Side-chain swaps in a minibinder against shikimate kinase

A methionine on a helix of the target, shikimate kinase from Chloroflexota, sits at the center of this site. Around it lie a second methionine, a cysteine and several alanines, with glutamates and arginines at the rim. The binder is a 77-residue minibinder that approaches with its second and third helices.

Target sequence: MTGIPERIALVGLSGSGKSTVARLLAGRLGWHMCDTDAMVEQMTGRSIPALFAEEGEAAFRECESAALAAALARTPVVIATGGGIVVRESNRVLLKDQALVVWLDAPTAVLIARLRTHEEERPLLAGDDPAVRLEALRAARLPFYRQVAHLILDTSQMSPLQVAERIIAVVTRTEN

Starting binder: QNEVLEKLAPLMKKLNRSGATSPEFRRIFAELFALFLEFEDNSGDGSPESRRILEPFRKFFRKFIKKFRKFQKRERQ

In silico complex, binder last:
Amino acid sequence: MTGIPERIALVGLSGSGKSTVARLLAGRLGWHMCDTDAMVEQMTGRSIPALFAEEGEAAFRECESAALAAALARTPVVIATGGGIVVRESNRVLLKDQALVVWLDAPTAVLIARLRTHEEERPLLAGDDPAVRLEALRAARLPFYRQVAHLILDTSQMSPLQVAERIIAVVTRTEN
Amino acid sequence: QNEVLEKLAPLMKKLNRSGATSPEFRRIFAELFALFLEFEDNSGDGSPESRRILEPFRKFFRKFIKKFRKFQKRERQ
Repeated sequence: MTGIPERIALVGLSGSGKSTVARLLAGRLGWHMCDTDAMVEQMTGRSIPALFAEEGEAAFRECESAALAAALARTPVVIATGGGIVVRESNRVLLKDQALVVWLDAPTAVLIARLRTHEEERPLLAGDDPAVRLEALRAARLPFYRQVAHLILDTSQMSPLQVAERIIAVVTRTEN
Repeated sequence: QNEVLEKLAPLMKKLNRSGATSPEFRRIFAELFALFLEFEDNSGDGSPESRRILEPFRKFFRKFIKKFRKFQKRERQ
């Protein structure tokens, strides 16, 4: 990726701050902001859990891929993606080819703590042993996040604003 | 409202003609989301006007997913 990007996509597990960072980053750049999970929910009128229950994972993944393709066309854009966006190979190809991909990473304990403080995301902690579940998701998705990422940020000691500022600093320096 | 229906009509025609597995099937769905984004900027507040603008998209989605569901059933067999 050379020159100033027109598309920035944020990937990573739930609790990594993708939506918050995307809003801050888009605001600072004066770009469009898209959130693929929100796009699916708003367009379908169904929550993602309801869509899974009613239509299945394959149907959700089709919606997710279509939302990603539409978001990528809205240049210039910052895209917050769902944690599972990288599961489908065609999405990985689109991300790598068309956007500067930033993986927002943090240790599982940090992700859990952040999820506890965010009411909307707190249901992800429901059920048995969320740390084990989140670590299993991390193990399954780590190779895919690494495969698509142009930039990896350990966000464990950073506020969302600090993360957005770091990304801006990186993208504005590539011009020189 | 009429502008939304005018833009959705060509997509519905393409959907009716497309194969469920084709790249065109996926492009139609991406086009639906692209139109949604165009109108969502003007209607994202939950008002009665918002619901009127979104209803054609949700109706289109239900038709699209019905066709996708038929494809999934055939593939499992």

Every structure and binding change here comes from computation, with nothing measured at the bench. The central methionine is target M43, initially surrounded by binder L32, F33, F36, F57 and F61. Each candidate makes swaps in the incumbent, the best binder so far, and is compared with it.

The first candidate carries R26K and R69E. Predicted engagement of the target wanes sharply. Binder R26 forms a salt bridge with target E62, near the like-charged target R88, and binder R69 forms another with target E55. The variant cannot be placed reliably. Lysine keeps its charge while glutamate would repel E55, making R69E the likelier cause.

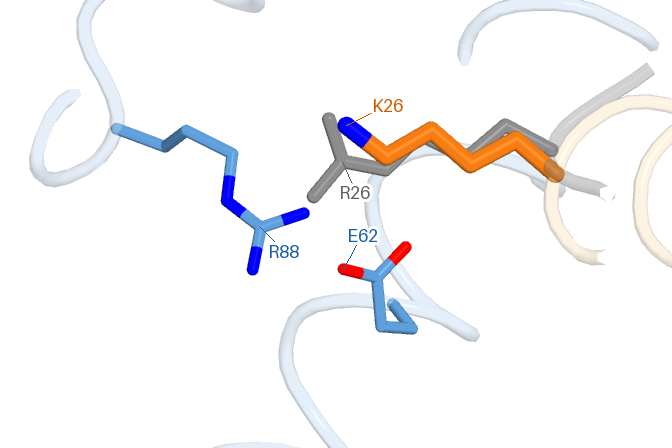
R26K near target E62 and R88, with the old side chain gray, the new one orange and target residues blue. Dashes in these pictures mark polar contacts in a single prediction; the discussion ignores those that don't recur across predictions.

Next come A30L and F33I. The verdict is greatly reduced predicted binding. Binder A30 only grazes the target, but F33 lies against target M39, V40, M43, C63, A66 and A67. No dependable complex emerges. Isoleucine may underfill the ring's hydrophobic space, or leucine may crowd position 30.

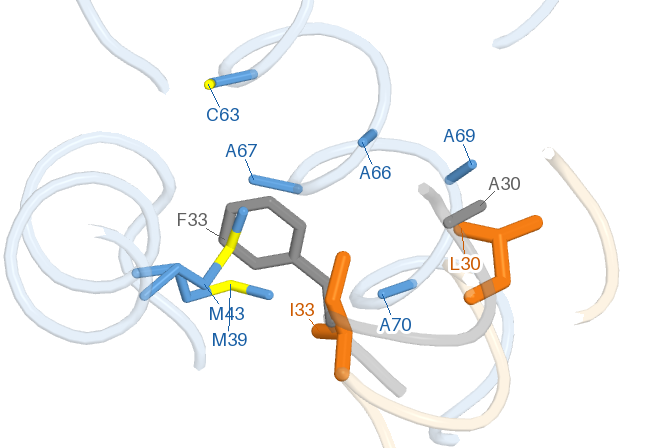
F33I and A30L among target M39, M43, C63, A66, A67, A69 and A70.

F36Y is paired with I65G. Our model suggests that they hinder recognition of the target. At binder position 36, tyrosine keeps target Q42 and M43 but loses M39. At 65, glycine trades isoleucine's contact with target E55 and A59 for a backbone hydrogen bond to E55. Lost packing could explain the decline, as could glycine's tendency to loosen a helix.

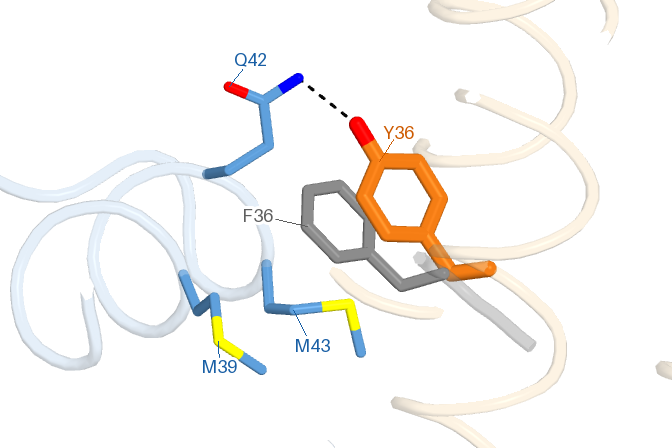
F36Y beside target M39, Q42 and M43.

The following candidate combines F33W and F61Y. The modelled effect on binding is strongly detrimental. Both swaps enlarge binder rings that meet target M43 and C63, with F61 also reaching target T44 and L51. The resulting placement is uncertain. Crowding is plausible, but the pair does not show which ring is responsible.

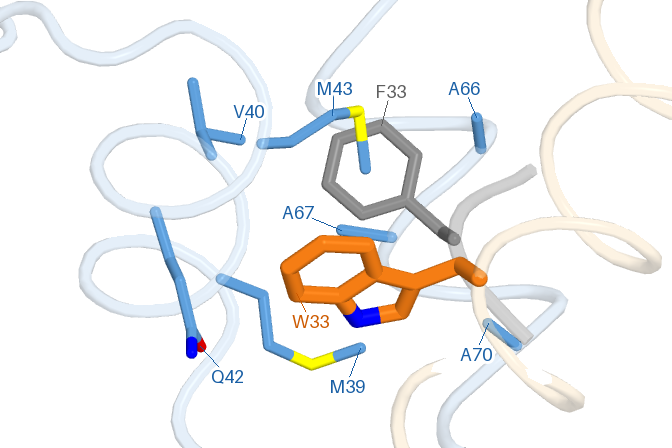
F33W among target M39, V40, Q42, M43, A66, A67 and A70.

With P23T and A30V, predicted engagement intensifies greatly. Binder position 23 makes no lasting target contact as either residue. At 30, alanine merely brushes target A66, A69 and A70, whereas valine settles against A66 and A69. A slightly larger nonpolar group probably fills the gap over these small side chains, though T23 could contribute indirectly. This candidate becomes the incumbent.

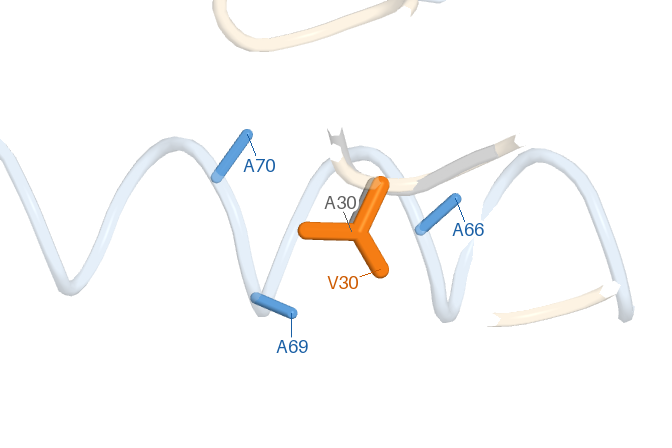
A30V facing target A66, A69 and A70.

On F36L with R58Q, the computed verdict is essentially unchanged binding. Binder L36 retains target M43 but gives up M39 and Q42. Binder Q58, like the arginine, hydrogen-bonds to the backbone of target Q42 and rests against T44 and G45, a role needing no charge. Elsewhere, binder L54 picks up Q42, and binder L37 loses a backbone hydrogen bond to target R74. The incumbent stays.

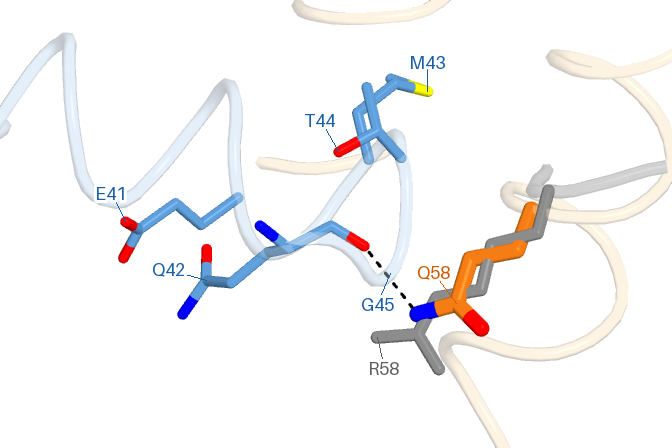
R58Q alongside target E41, Q42, M43, T44 and G45.

F33Y and F57Y come next. The model suggests that they severely hinder recognition. Each adds a hydroxyl to a binder ring touching target M43, and the binder no longer finds a convincing position. Burying a hydroxyl without a partner is costly, which could matter at either site.

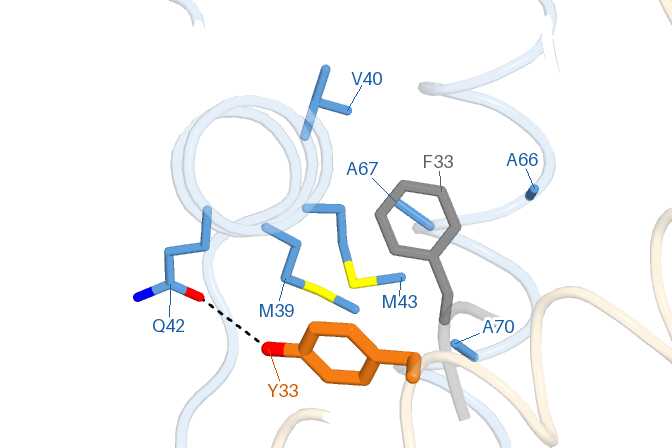
F33Y among target M39, V40, Q42, M43, A66, A67 and A70.

The predicted effect of F29Y and L37H is also very unfavorable. Binder F29 covers target E62, C63 and A66, while binder L37 nestles against target C34, M39, A70 and R74. The new arrangement is unresolved. Polar histidine may suit that largely hydrophobic patch poorly, though the larger ring at 29 could also be responsible.

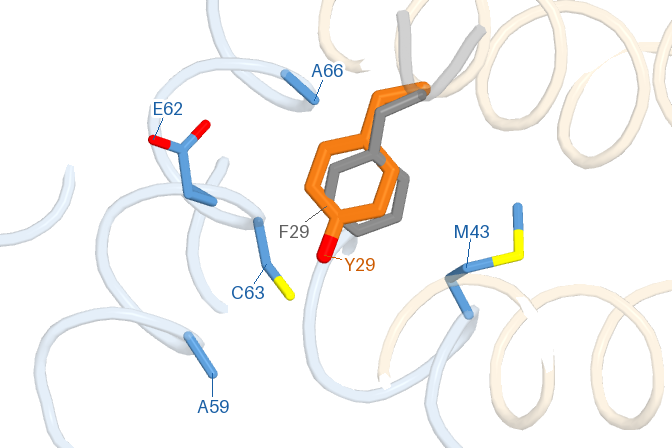
F29Y near target M43, A59, E62, C63 and A66.

Another candidate brings E40N and F61Y. Modelled engagement intensifies. Binder loop residue 40 goes from skimming target Q42 to having no persistent contact. Binder Y61 keeps target M43, T44 and C63, loses L51 and gains a hydrogen bond to E55. Binder L37 loses its backbone bond to target R74, and binder R58 and I65 ease away from target T44 and E55, respectively. Giving the hydroxyl a carboxylate partner plausibly helps, although E40N may share the credit. Both swaps enter the incumbent, which points to F33W as the trouble in the earlier F61Y pairing.

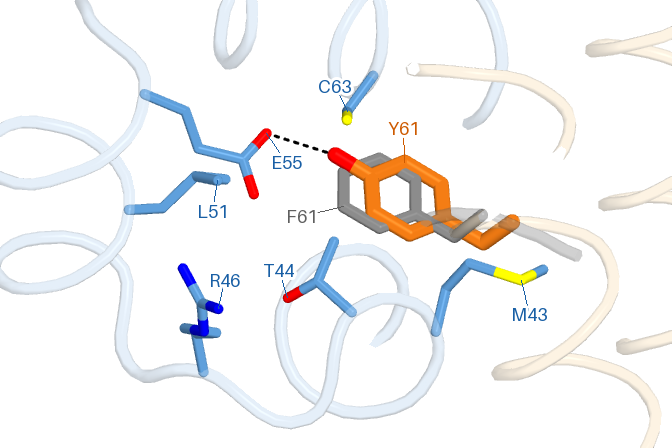
F61Y among target M43, T44, R46, L51, E55 and C63.

F36L and R58Q return on this new background. The verdict is about the same predicted binding. Binder L36 again holds only target M43, Q58 preserves the contacts with the target's Q42 backbone and G45, and Y61 leans closer to target E55. The lost ring contacts appear to cost little, but neither swap is kept.

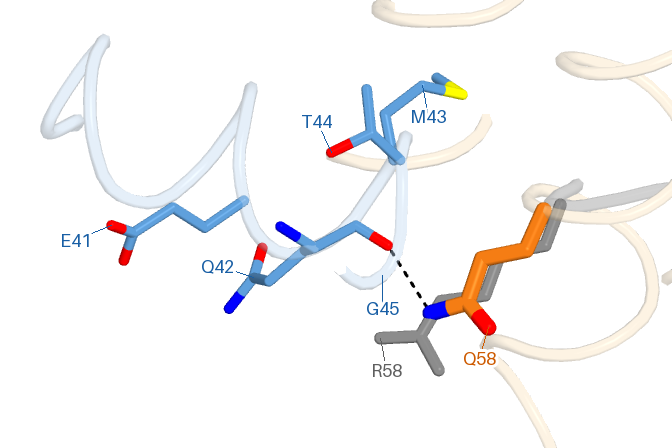
R58Q next to target E41, Q42, M43, T44 and G45.

For L32W with E38Y, our model suggests much poorer recognition. Binder L32 touches target M43, and binder E38 lies just within reach of target R74. The variant has no trustworthy placement. Tryptophan may be too bulky beside M43, and tyrosine removes a negative charge near R74, but their effects cannot be separated.

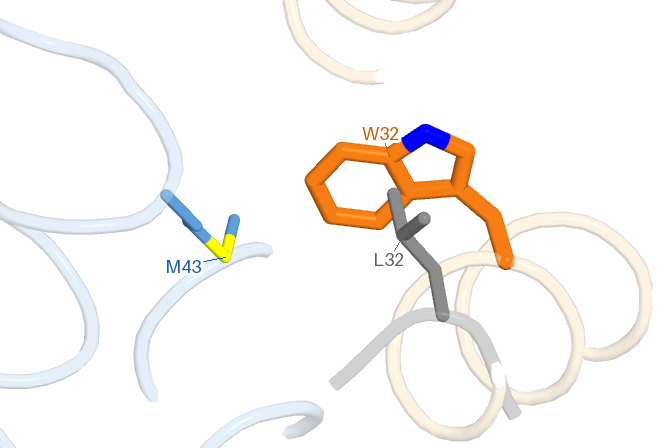
L32W beside target M43.

I28L is tried with I65M. The expected effect on binding is roughly neutral. Binder position 28 has no sustained target contact either way. At 65, a glancing touch on target E55 gives way to methionine resting against target A59. This peripheral contact seems to add little, and the incumbent stands.

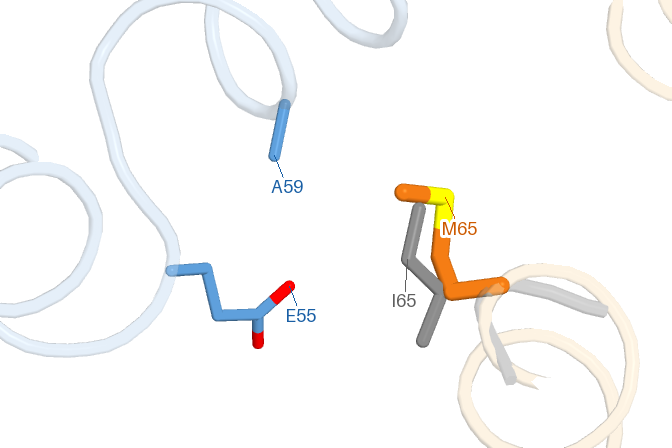
I65M near target E55 and A59.

With F29L and F36L, predicted engagement persists almost unchanged. Binder L29 covers target E62, C63 and A66 as the ring does, while L36 keeps only target M43. Binder R26 draws closer to target E62, and binder V30 loses touch with target A70. Neither position appears to need an aromatic ring, though the swaps earn no place in the incumbent.

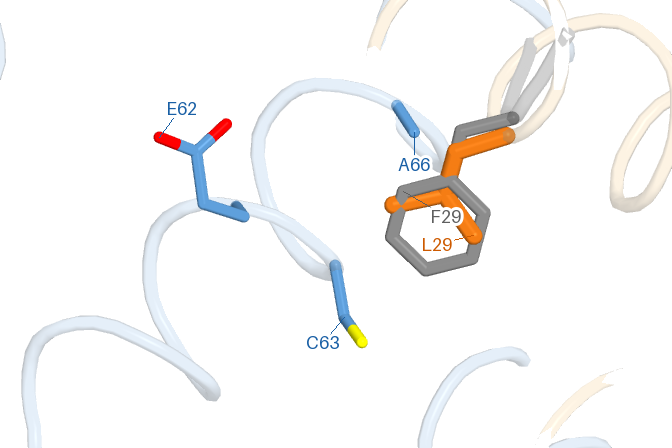
F29L facing target E62, C63 and A66.

F29Q and R58Q follow. The modelled verdict is little change in binding. Binder Q29 retains only target A66, and Q58 keeps its bond to the target's Q42 backbone while losing G45. The contacts shrink without an evident penalty, suggesting that both positions are forgiving. The incumbent remains.

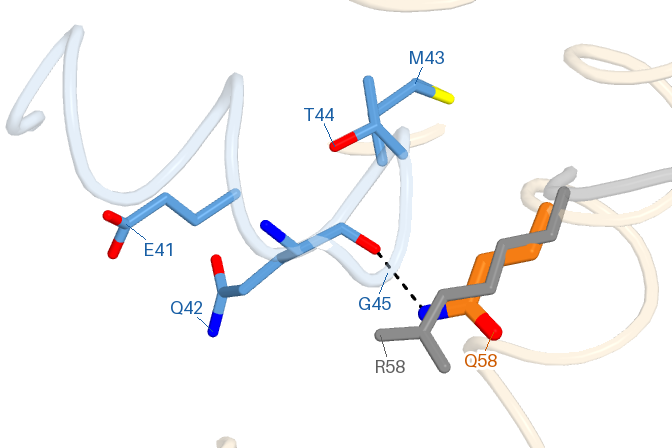
R58Q beside target E41, Q42, M43, T44 and G45.

A34F is combined with Y61F. The model suggests that this pair greatly hinders recognition, and it yields no credible complex. Binder A34 sits at the fringe of target A70, where a ring may not fit. Y61F removes the hydroxyl that bonds to target E55, but earlier incumbents dock well with F61, so A34F is the stronger suspect.

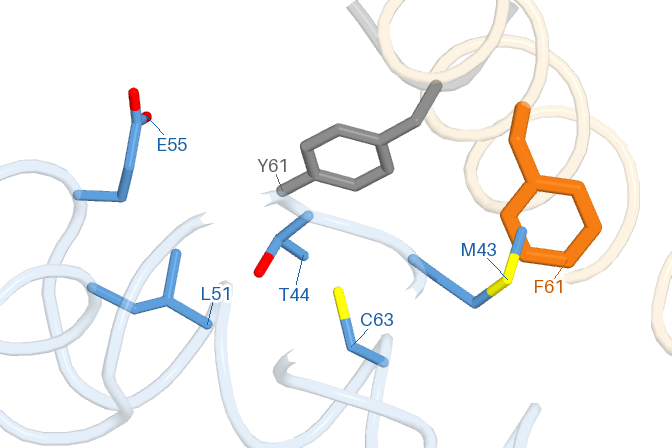
Y61F among target M43, T44, L51, E55 and C63.

The effect of F33G and R69P on predicted binding is severely detrimental. Glycine removes the binder ring from the patch around target M39, M43 and C63. Proline eliminates the salt bridge to target E55 and is apt to disrupt the binder's third helix. Either could explain why no clear bound arrangement appears.

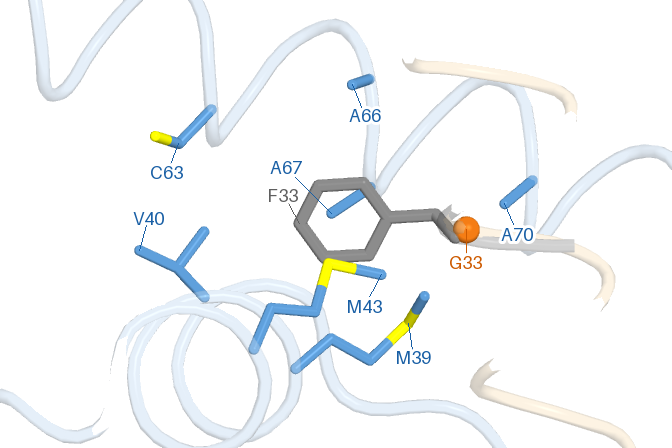
F33G among target M39, V40, M43, C63, A66, A67 and A70.

The best design overall carries P23T, A30V, E40N and F61Y. It is predicted to bind far better than the starting binder, with a confidently modelled interface.

Final binder: QNEVLEKLAPLMKKLNRSGATSTEFRRIFVELFALFLEFNDNSGDGSPESRRILEPFRKFYRKFIKKFRKFQKRERQ

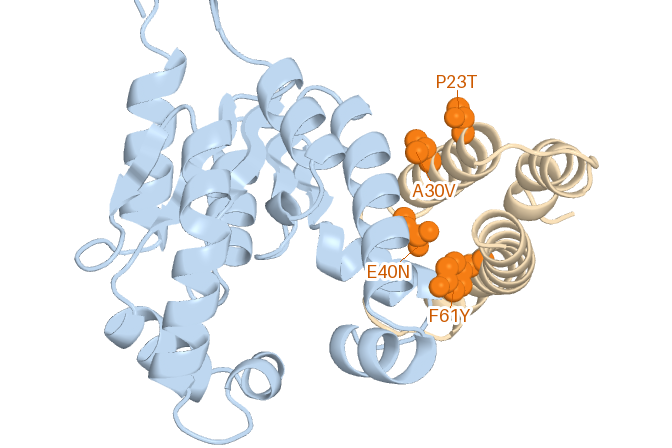
The final complex, with the target pale blue, the binder pale orange and side chains that differ from the start as orange spheres.

The predictions favor a closely fitted hydrophobic center. Binder F33 spans the patch around target M39, M43 and C63, and every candidate replacing it fares far worse, although always with a second swap. Leucines at binder 32 and 37 flank it. Valine at binder 30 suits the target's alanines, and tyrosine at 61 covers M43 while offering a hydrogen bond to E55. Both arrive with partner swaps, so their individual benefit is inferred.

At the rim, the favored design keeps salt bridges from binder R26, D41 and R69 to target E62, R74 and E55, respectively, though none is tested alone. Other binder positions allow more choice: 29 accepts leucine or glutamine, 36 leucine and 65 methionine, while 58 can reach the target's backbone with arginine or glutamine. With the same caution about paired swaps, the predictions argue against bulky rings at binder 32 and 34, polar groups at 33, 37 and 57, glycine or proline in the contacting helices, and a negative charge facing target E55.